Interviewer: What is the target, and where does the antibody sit?

Designer: It is a portion of SD3-1, a G-type lectin S-receptor-like serine/threonine-protein kinase from Arabidopsis thaliana. The site combines an exposed loop with an aromatic patch formed by strands and a short helix.

Interviewer: Here is the target: EIQLGSKLVVGENTLWVSNNGDFALGFFNPPGLLNRFSIGIWFNSNSIPYDQRKVVWVAGAGVVVSDNSSYFELTRNGELVLFDSLLGVPVWNSKTNRFSVSSALLRDDGNLVLLKDREEIVWQSFG

And here is the starting antibody Fv: VH: QVQLQESGPGLVKPSQTLSLTCSFSGFSLSTRGYYVGWIRQPSGKGLEWLAHIYYSGYTSYNPSLKSRLTISKDTSKNQVSLKITSVTAADTAVYFCARVRYDFWRGYTAMDVWGQGTLVTVSS VL: DIQMTQSTSSLSASVGDRVTITCRASQSISNYLSWYQQKPGKAVKLLIYDASNLETGVPSRFSGSGSGTDYTLTISSLQQEDFATYFCQQYDNYPLTFGQGTKLEIK

Co-folded model of the target and the binder:
């Protein structure tokens, strides 16, 4: 379960992983772009090379940030925010600051959900 | 033992299509990991990137030449080809192919292995 | 287009010298910069990638540094085989662009 204040940073190669390990969320470089990174969810298998896996969801329908410690954060206000540190602006957010989000979960079906009271889904990546 | 080798016609007449082939060994474009690109160097001048291609078929072209360039691959033969249409004397150069590493986390990196180059002269 | 400038086109030096070659980008390139060595009749050789990372098999006398727009290649103790032309190249944005080169000649 992903706590408020949790952050992923371009270049640190850290991931949010589902409980059973089948799915991962993290930064990747979309092929054909230079110094541009998206947040995606993919099937997480050690036997599948990264560029052959299917990215099943991309934040903001493919918005990108540049390197320079850009980040993806579950803020203490309960928003998912993709922030471009070079430009100094957010490029996407979940718009959930009024939803009383207590945590996030990457479910074993690959759906990223935001939870109220650690139980009620108030936002989801597929929606 | 990663190796790339360019082959081409040596001499091409103006207005014709220049066709170049990069044959490589020690890696493949049938799966992930690499781009192959083309770079040229006119005599006494700097290097100019032309195009590159990834195993998936993604391509990028130098916009100053894009209307005249086509890059393609034949993964079964470990070859990448470049065509330049409507050539002029300005296209006279040594043409290099090079491999570029792709990393899912960092993306495109430097051109880590180059061929030795092939001279193409455009002359009537 | 990002222009890469190597202000020195030719340098003379002796074996054992410390040599510094500079490269300036027309905008910040976030360390997406490589250095290459070119000798007549030989394939171009990658020396440094990501501004400061030494490519496998390249002698440790080569090093790269810099950030933003200003980058340098240093050869700490020049060897006979280091007389060549050196190019920088950026890969921060398309089109990929090279510096015009710095030729290092024996004094």
């Amino acid at each position: 379960e992903i706590q408020l204040g949790s952050k992923l940073v371009v270049g640190e190669n850290t991931l949010w992983v589902s409980n059973n390990g089948d799915f991962a969320l993290g930064f990747f470089n979309p092929p054909g772009l230079l110094n541009r990174f998206s947040i995606g969810i993919w099937f997480n298998s050690n036997s599948i090379p990264y560029d052959q896996r299917k990215v099943v969801w991309v934040a903001g329908a493919g918005v990108v940030v540049s390197d320079n410690s850009s980040y993806f954060e579950l803020t203490r206000n309960g928003e998912l925010v993709l922030f471009d540190s070079l430009l100094g602006v957010p490029v996407w957010n979940s718009k959930t600051n009024r939803f009383s989000v207590s945590s996030a979960l990457l479910r074993d079906d690959g759906n990223l959900v935001l939870l109220k009271d650690r139980e009620e889904i108030v936002w989801q990546s597929f929606g | 033992q990663v190796q790339l080798q360019e082959s081409g016609p040596g001499l091409v007449k103006p207005s014709q299509t220049l066709s170049l082939t990069c044959s490589f060994s020690g890696f493949s474009l049938s799966t992930r990991g690499y781009y192959v690109g083309w770079i040229r160097q006119p005599s006494g001048k700097g290097l100019e990137w032309l195009a590159h291609i990834y195993y998936s078929g993604y391509t990028s072209y130098n916009p100053s030449l894009k209307s005249r360039l086509t890059i393609s691959k034949d993964t079964s033969k470990n070859q990448v080809s470049l065509k330049i249409t409507s050539v002029t004397a300005a296209d006279t150069a040594v043409y290099f192919c090079a491999r570029v590493r792709y990393d899912f986390w960092r993306g495109y990196t430097a051109m880590d292995v180059w061929g030795q180059g092939t001279l193409v002269t455009v002359s009537s | 287009d990002i222009q890469m400038t190597q202000s020195t086109s030719s340098l003379s030096a002796s074996v054992g010298d410390r040599v510094t070659i500079t490269c300036r980008a027309s905008q910040s390139i976030s360390n997406y910069l490589s250095w290459y060595q070119q000798k007549p009749g030989k394939a171009v050789k990658l020396l440094i990638y990501d501004a400061s990372n030494l490519e496998t098999g390249v002698p440790s006398r080569f090093s790269g540094s810099g950030s933003g727009t200003d980058y340098t290649l240093t050869i700490s103790s020049l060897q006979q085989e280091d007389f060549a032309t050196y190019f920088c190249q950026q890969y921060d944005n398309y089109p990929l662009t090279f510096g015009q080169g710095t030729k290092l000649e024996i004094k």

How should we read the results?

Designer: Structures and outcomes alike are computed, not measured, and reflect how a structure predictor rates each variant's interface. HC and LC mark the antibody's heavy and light chains, each numbered sequentially, and unprefixed residues are the target's. Initially, HC F104 rests against F28, W42 and Y50, while several antibody tyrosines line the loop from N29 to N35.

Interviewer: What happens with HC R106->N, LC D92->L and LC N93->D?

Designer: This mutant ranks far worse, so the start remains the incumbent, our best design so far. LC D92 originally hydrogen-bonds to N35, while the other two residues only graze the target. Leucine's side chain cannot make that bond, but the mutant's placement is too uncertain to assign blame.

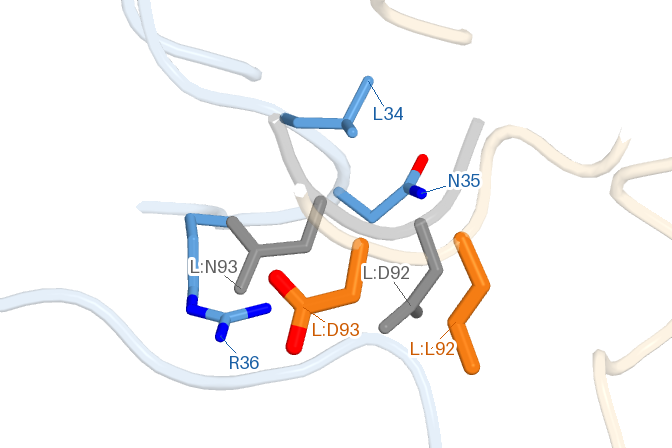
LC D92->L and LC N93->D near L34, N35 and R36, with old side chains gray, new ones orange and target residues blue. These views use one predicted model apiece and draw its polar contacts as dashes; a bond that most other predictions lack is treated as absent in the text.

Interviewer: And HC F104->W, HC W105->F and HC Y108->W?

Designer: The ranking hardly moves, and the incumbent stays. HC W104 keeps phenylalanine's contacts and also reaches D51 and V55. HC F105 adds W42, and HC W108 stays on L34 while gaining a backbone hydrogen bond with N35. Losses elsewhere, including the bond from HC Y35 to G32, may offset these gains.

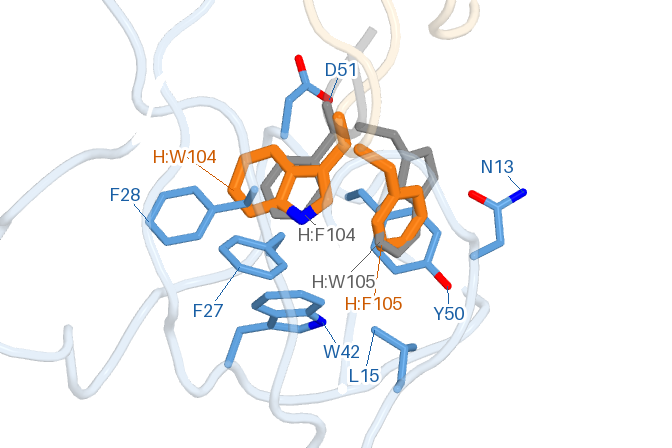
HC F104->W and HC W105->F with L15, F28, W42 and Y50.

Interviewer: What about HC R32->S, HC S60->Y, HC F104->W and HC W105->F?

Designer: Together they are predicted to stabilize the complex, making this the incumbent. HC W104 again spreads across the aromatic patch, and HC Y60 hydrogen-bonds to the backbone of G32, which serine hardly reached. HC S32 gives up a salt bridge to D51, but HC Y54 and HC Y55 now engage that residue. The two ring swaps also appear in the previous mutant, so the difference may lie at HC 32, HC 60 or HC 108.

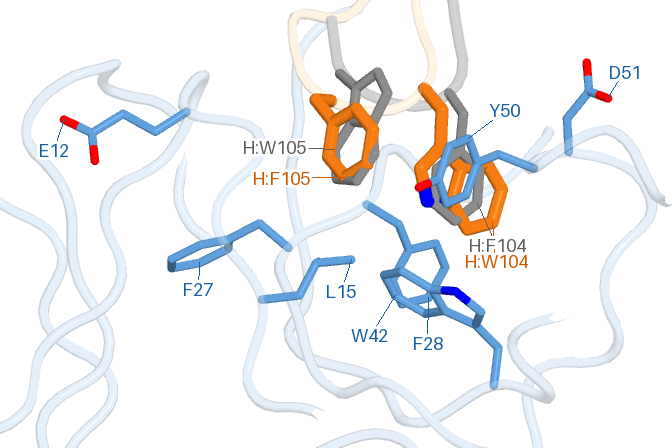
HC F104->W and HC W105->F among F28, W42, Y50 and D51.

Interviewer: How do HC Y58->I, HC Y60->S, HC R106->Q and LC Y94->W fare?

Designer: The modelled interaction gets much stronger, and all four carry forward. HC I58 keeps the contact with P31, while HC Q106 only skims the target where arginine lay against G11. HC 60 loses its bond to the G32 backbone, but LC W94 gains one while still touching L34, and HC Y35 regains its own. HC Y54 and HC Y102 also close onto P31. A better fit around this loop is a plausible reason, though no single change can take credit.

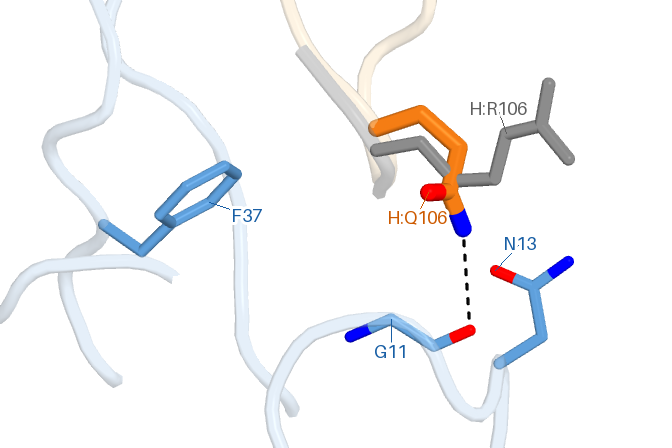
HC R106->Q beside G11, N13 and F37.

Interviewer: What do HC W104->N and HC Y108->F do?

Designer: They are predicted to destabilize the complex severely, and neither is kept. HC N104 hydrogen-bonds to the F27 backbone but loses W42, D51, V55 and the backbone pairing with N29. The antibody shifts, giving up contacts at P31 and G32. Since HC F108 still covers L34, the likelier cause is a small polar side chain replacing a broad ring on a hydrophobic surface.

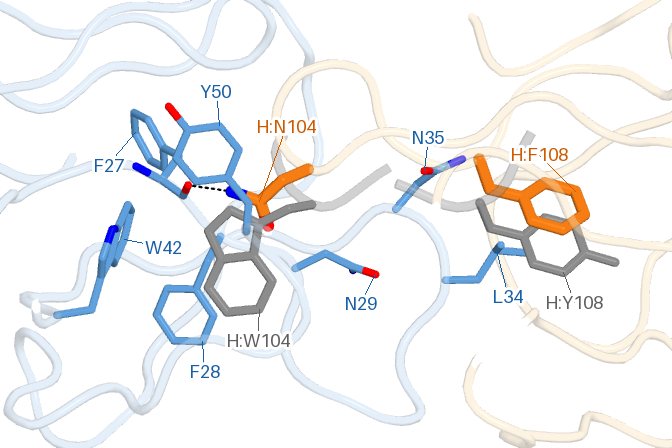
HC W104->N and HC Y108->F with F27, F28, L34, W42 and Y50.

Interviewer: And HC S32->T with LC W94->Y?

Designer: That ranks about level, so the incumbent holds. Threonine preserves serine's hydrogen bond to D51, and tyrosine, like tryptophan, bonds to the G32 backbone and leans on L34. Similar chemistry seems to do the same jobs.

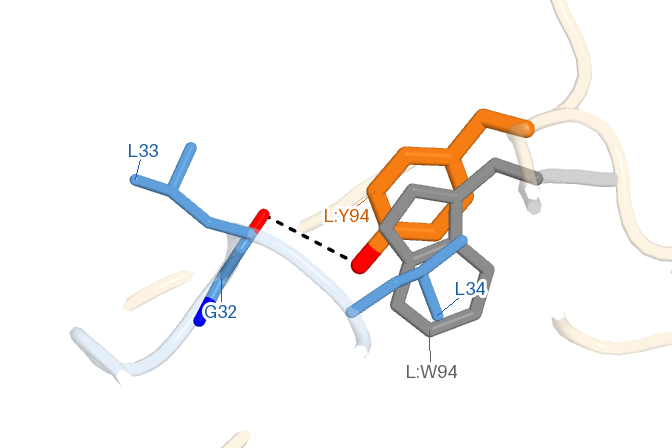
LC W94->Y beside G32, L33 and L34.

Interviewer: What of HC G37->S, HC Q106->R and LC W94->Y?

Designer: The modelled interaction is essentially unchanged, and none carries forward. HC R106 replaces glancing contacts with a salt bridge to D67, LC Y94 retains G32 and L34, and HC 37 has no stable contact either way. The contacts do not explain why the added bridge brings no net gain.

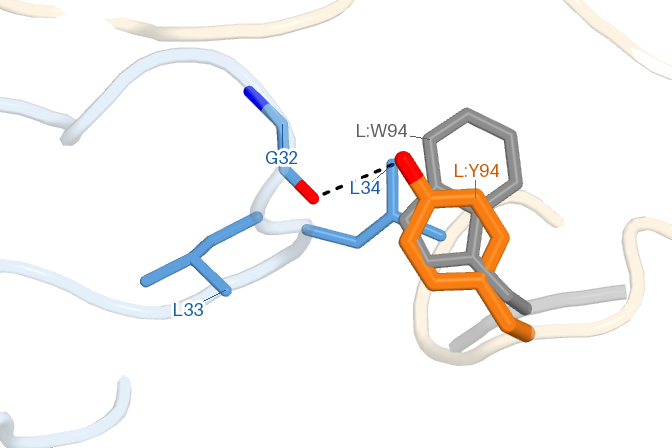
LC W94->Y with the loop residues G32 to L34.

Interviewer: How about LC D92->N alone?

Designer: It is expected neither to help nor to hurt, so aspartate stays. Asparagine packs less against N35 but keeps the hydrogen bond, suggesting that the negative charge is dispensable.

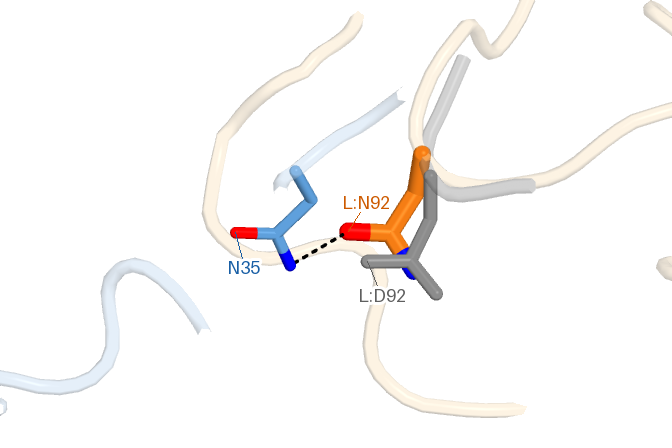
LC D92->N next to N35.

Interviewer: And HC S60->N with HC Q106->R?

Designer: This mutant ranks slightly better and becomes the incumbent. HC N60 reaches further than serine, settling against G32 and hydrogen-bonding to its backbone, which glycine leaves accessible. HC R106 again pairs with D67. That bridge came without a gain earlier, which hints that asparagine contributes, though the changes are not separated.

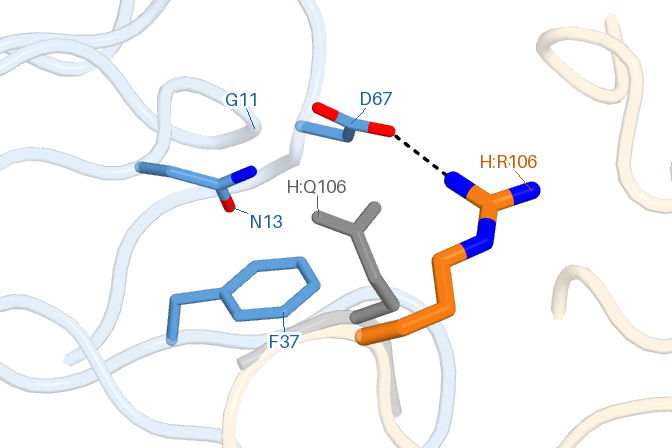
HC Q106->R with G11, N13, F37 and D67.

Interviewer: What comes of LC S34->N, LC D92->N and LC W94->Y?

Designer: Predicted stability stays about the same, as does our choice of incumbent. LC 34 makes no lasting contact before or after, and the other two keep their bonds to N35 and G32. New backbone bonds from HC T31 to Q52 and HC G33 to D51 bring no evident benefit.

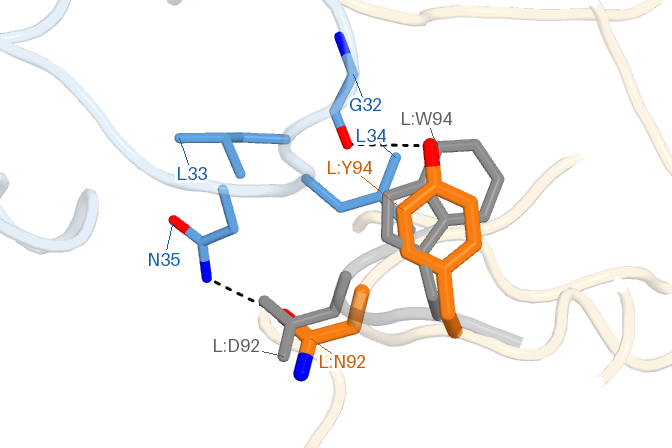
LC W94->Y and LC D92->N along G32 to N35.

Interviewer: And LC D92->H?

Designer: It probably ranks worse and is not kept. Histidine still touches and bonds to N35, but HC R106 loses its bridge to D67, and LC W94 loses packing against G32. The bulkier ring may disturb its neighbours.

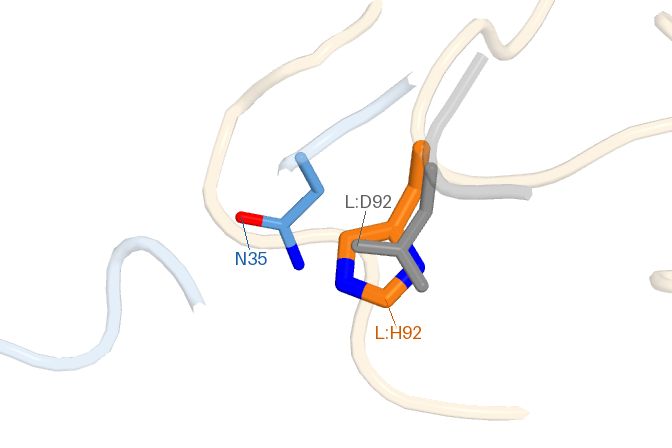
LC D92->H next to N35.

Interviewer: What about HC S30->T, LC D92->N and LC W94->Y?

Designer: They leave the ranking much as it is, and the incumbent stands. HC 30 loses only a faint touch on Q52, while the LC changes preserve the bonds to N35 and G32.

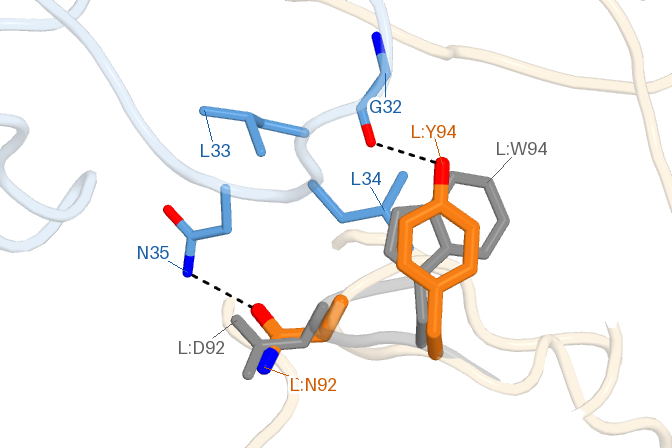
LC W94->Y and LC D92->N with G32, L34 and N35.

Interviewer: How does LC D92->N do by itself on this incumbent?

Designer: The modelled interaction is no stronger or weaker to speak of, so the change is dropped. The N35 hydrogen bond survives, with less packing there and between LC W94 and G32.

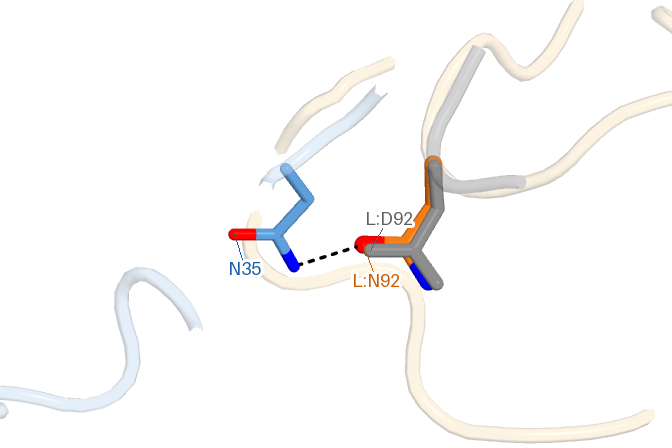
LC D92->N shown with N35.

Interviewer: And HC L29->F, HC V100->I and LC D92->N?

Designer: The mutant ranks alongside the incumbent without replacing it. Neither HC position consistently touches the target in either form, and LC N92 maintains the bond to N35.

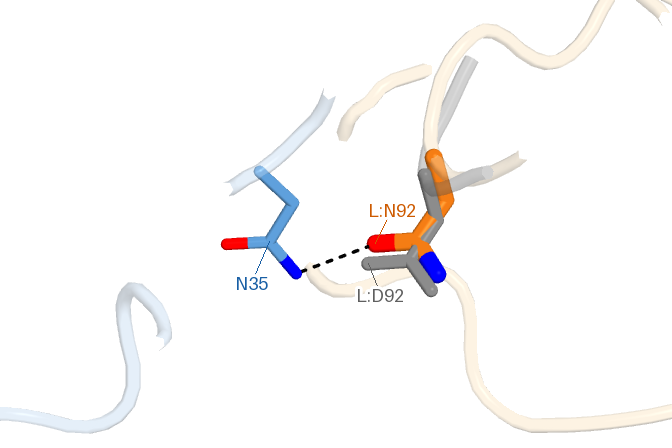
LC D92->N and the target's N35.

Interviewer: Which design is best overall?

Designer: The one that gained HC S60->N and HC Q106->R, which ranks far better than the start. Its net changes are HC R32->S, HC Y58->I, HC S60->N, HC F104->W, HC W105->F and LC Y94->W.

Its sequence is: VH: QVQLQESGPGLVKPSQTLSLTCSFSGFSLSTSGYYVGWIRQPSGKGLEWLAHIYYSGITNYNPSLKSRLTISKDTSKNQVSLKITSVTAADTAVYFCARVRYDWFRGYTAMDVWGQGTLVTVSS VL: DIQMTQSTSSLSASVGDRVTITCRASQSISNYLSWYQQKPGKAVKLLIYDASNLETGVPSRFSGSGSGTDYTLTISSLQQEDFATYFCQQYDNWPLTFGQGTKLEIK

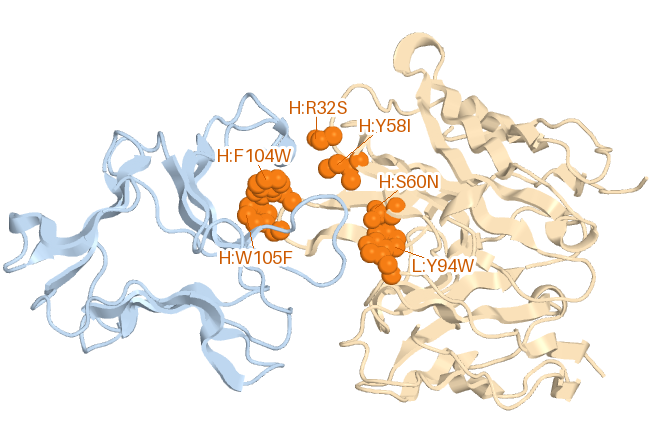
The whole final complex, with the target pale blue, the binder pale orange and side chains that differ from the start as orange spheres.

Interviewer: So what does this target want from a binder?

Designer: The predictions favor aromatic rings at HC 104 and HC 105, covering F28, W42 and Y50. Around the loop, they favor nonpolar surfaces against P31 from HC 54, HC 58 and HC 102, and rings against L34 from HC 108 and LC 94. Hydrogen-bond donors at HC 35, HC 60 and LC 94 suit the G32 backbone, with tryptophan or tyrosine serving at LC 94. Hydroxyls at HC 32 and HC 54 suit D51, while arginine at HC 106 can pair with D67, though its benefit is unclear.

At LC 92, they favor a compact partner for N35, either aspartate or asparagine, and probably disfavor histidine. Leucine there and a small polar residue at HC 104 also look worth avoiding, although both appear only alongside other changes.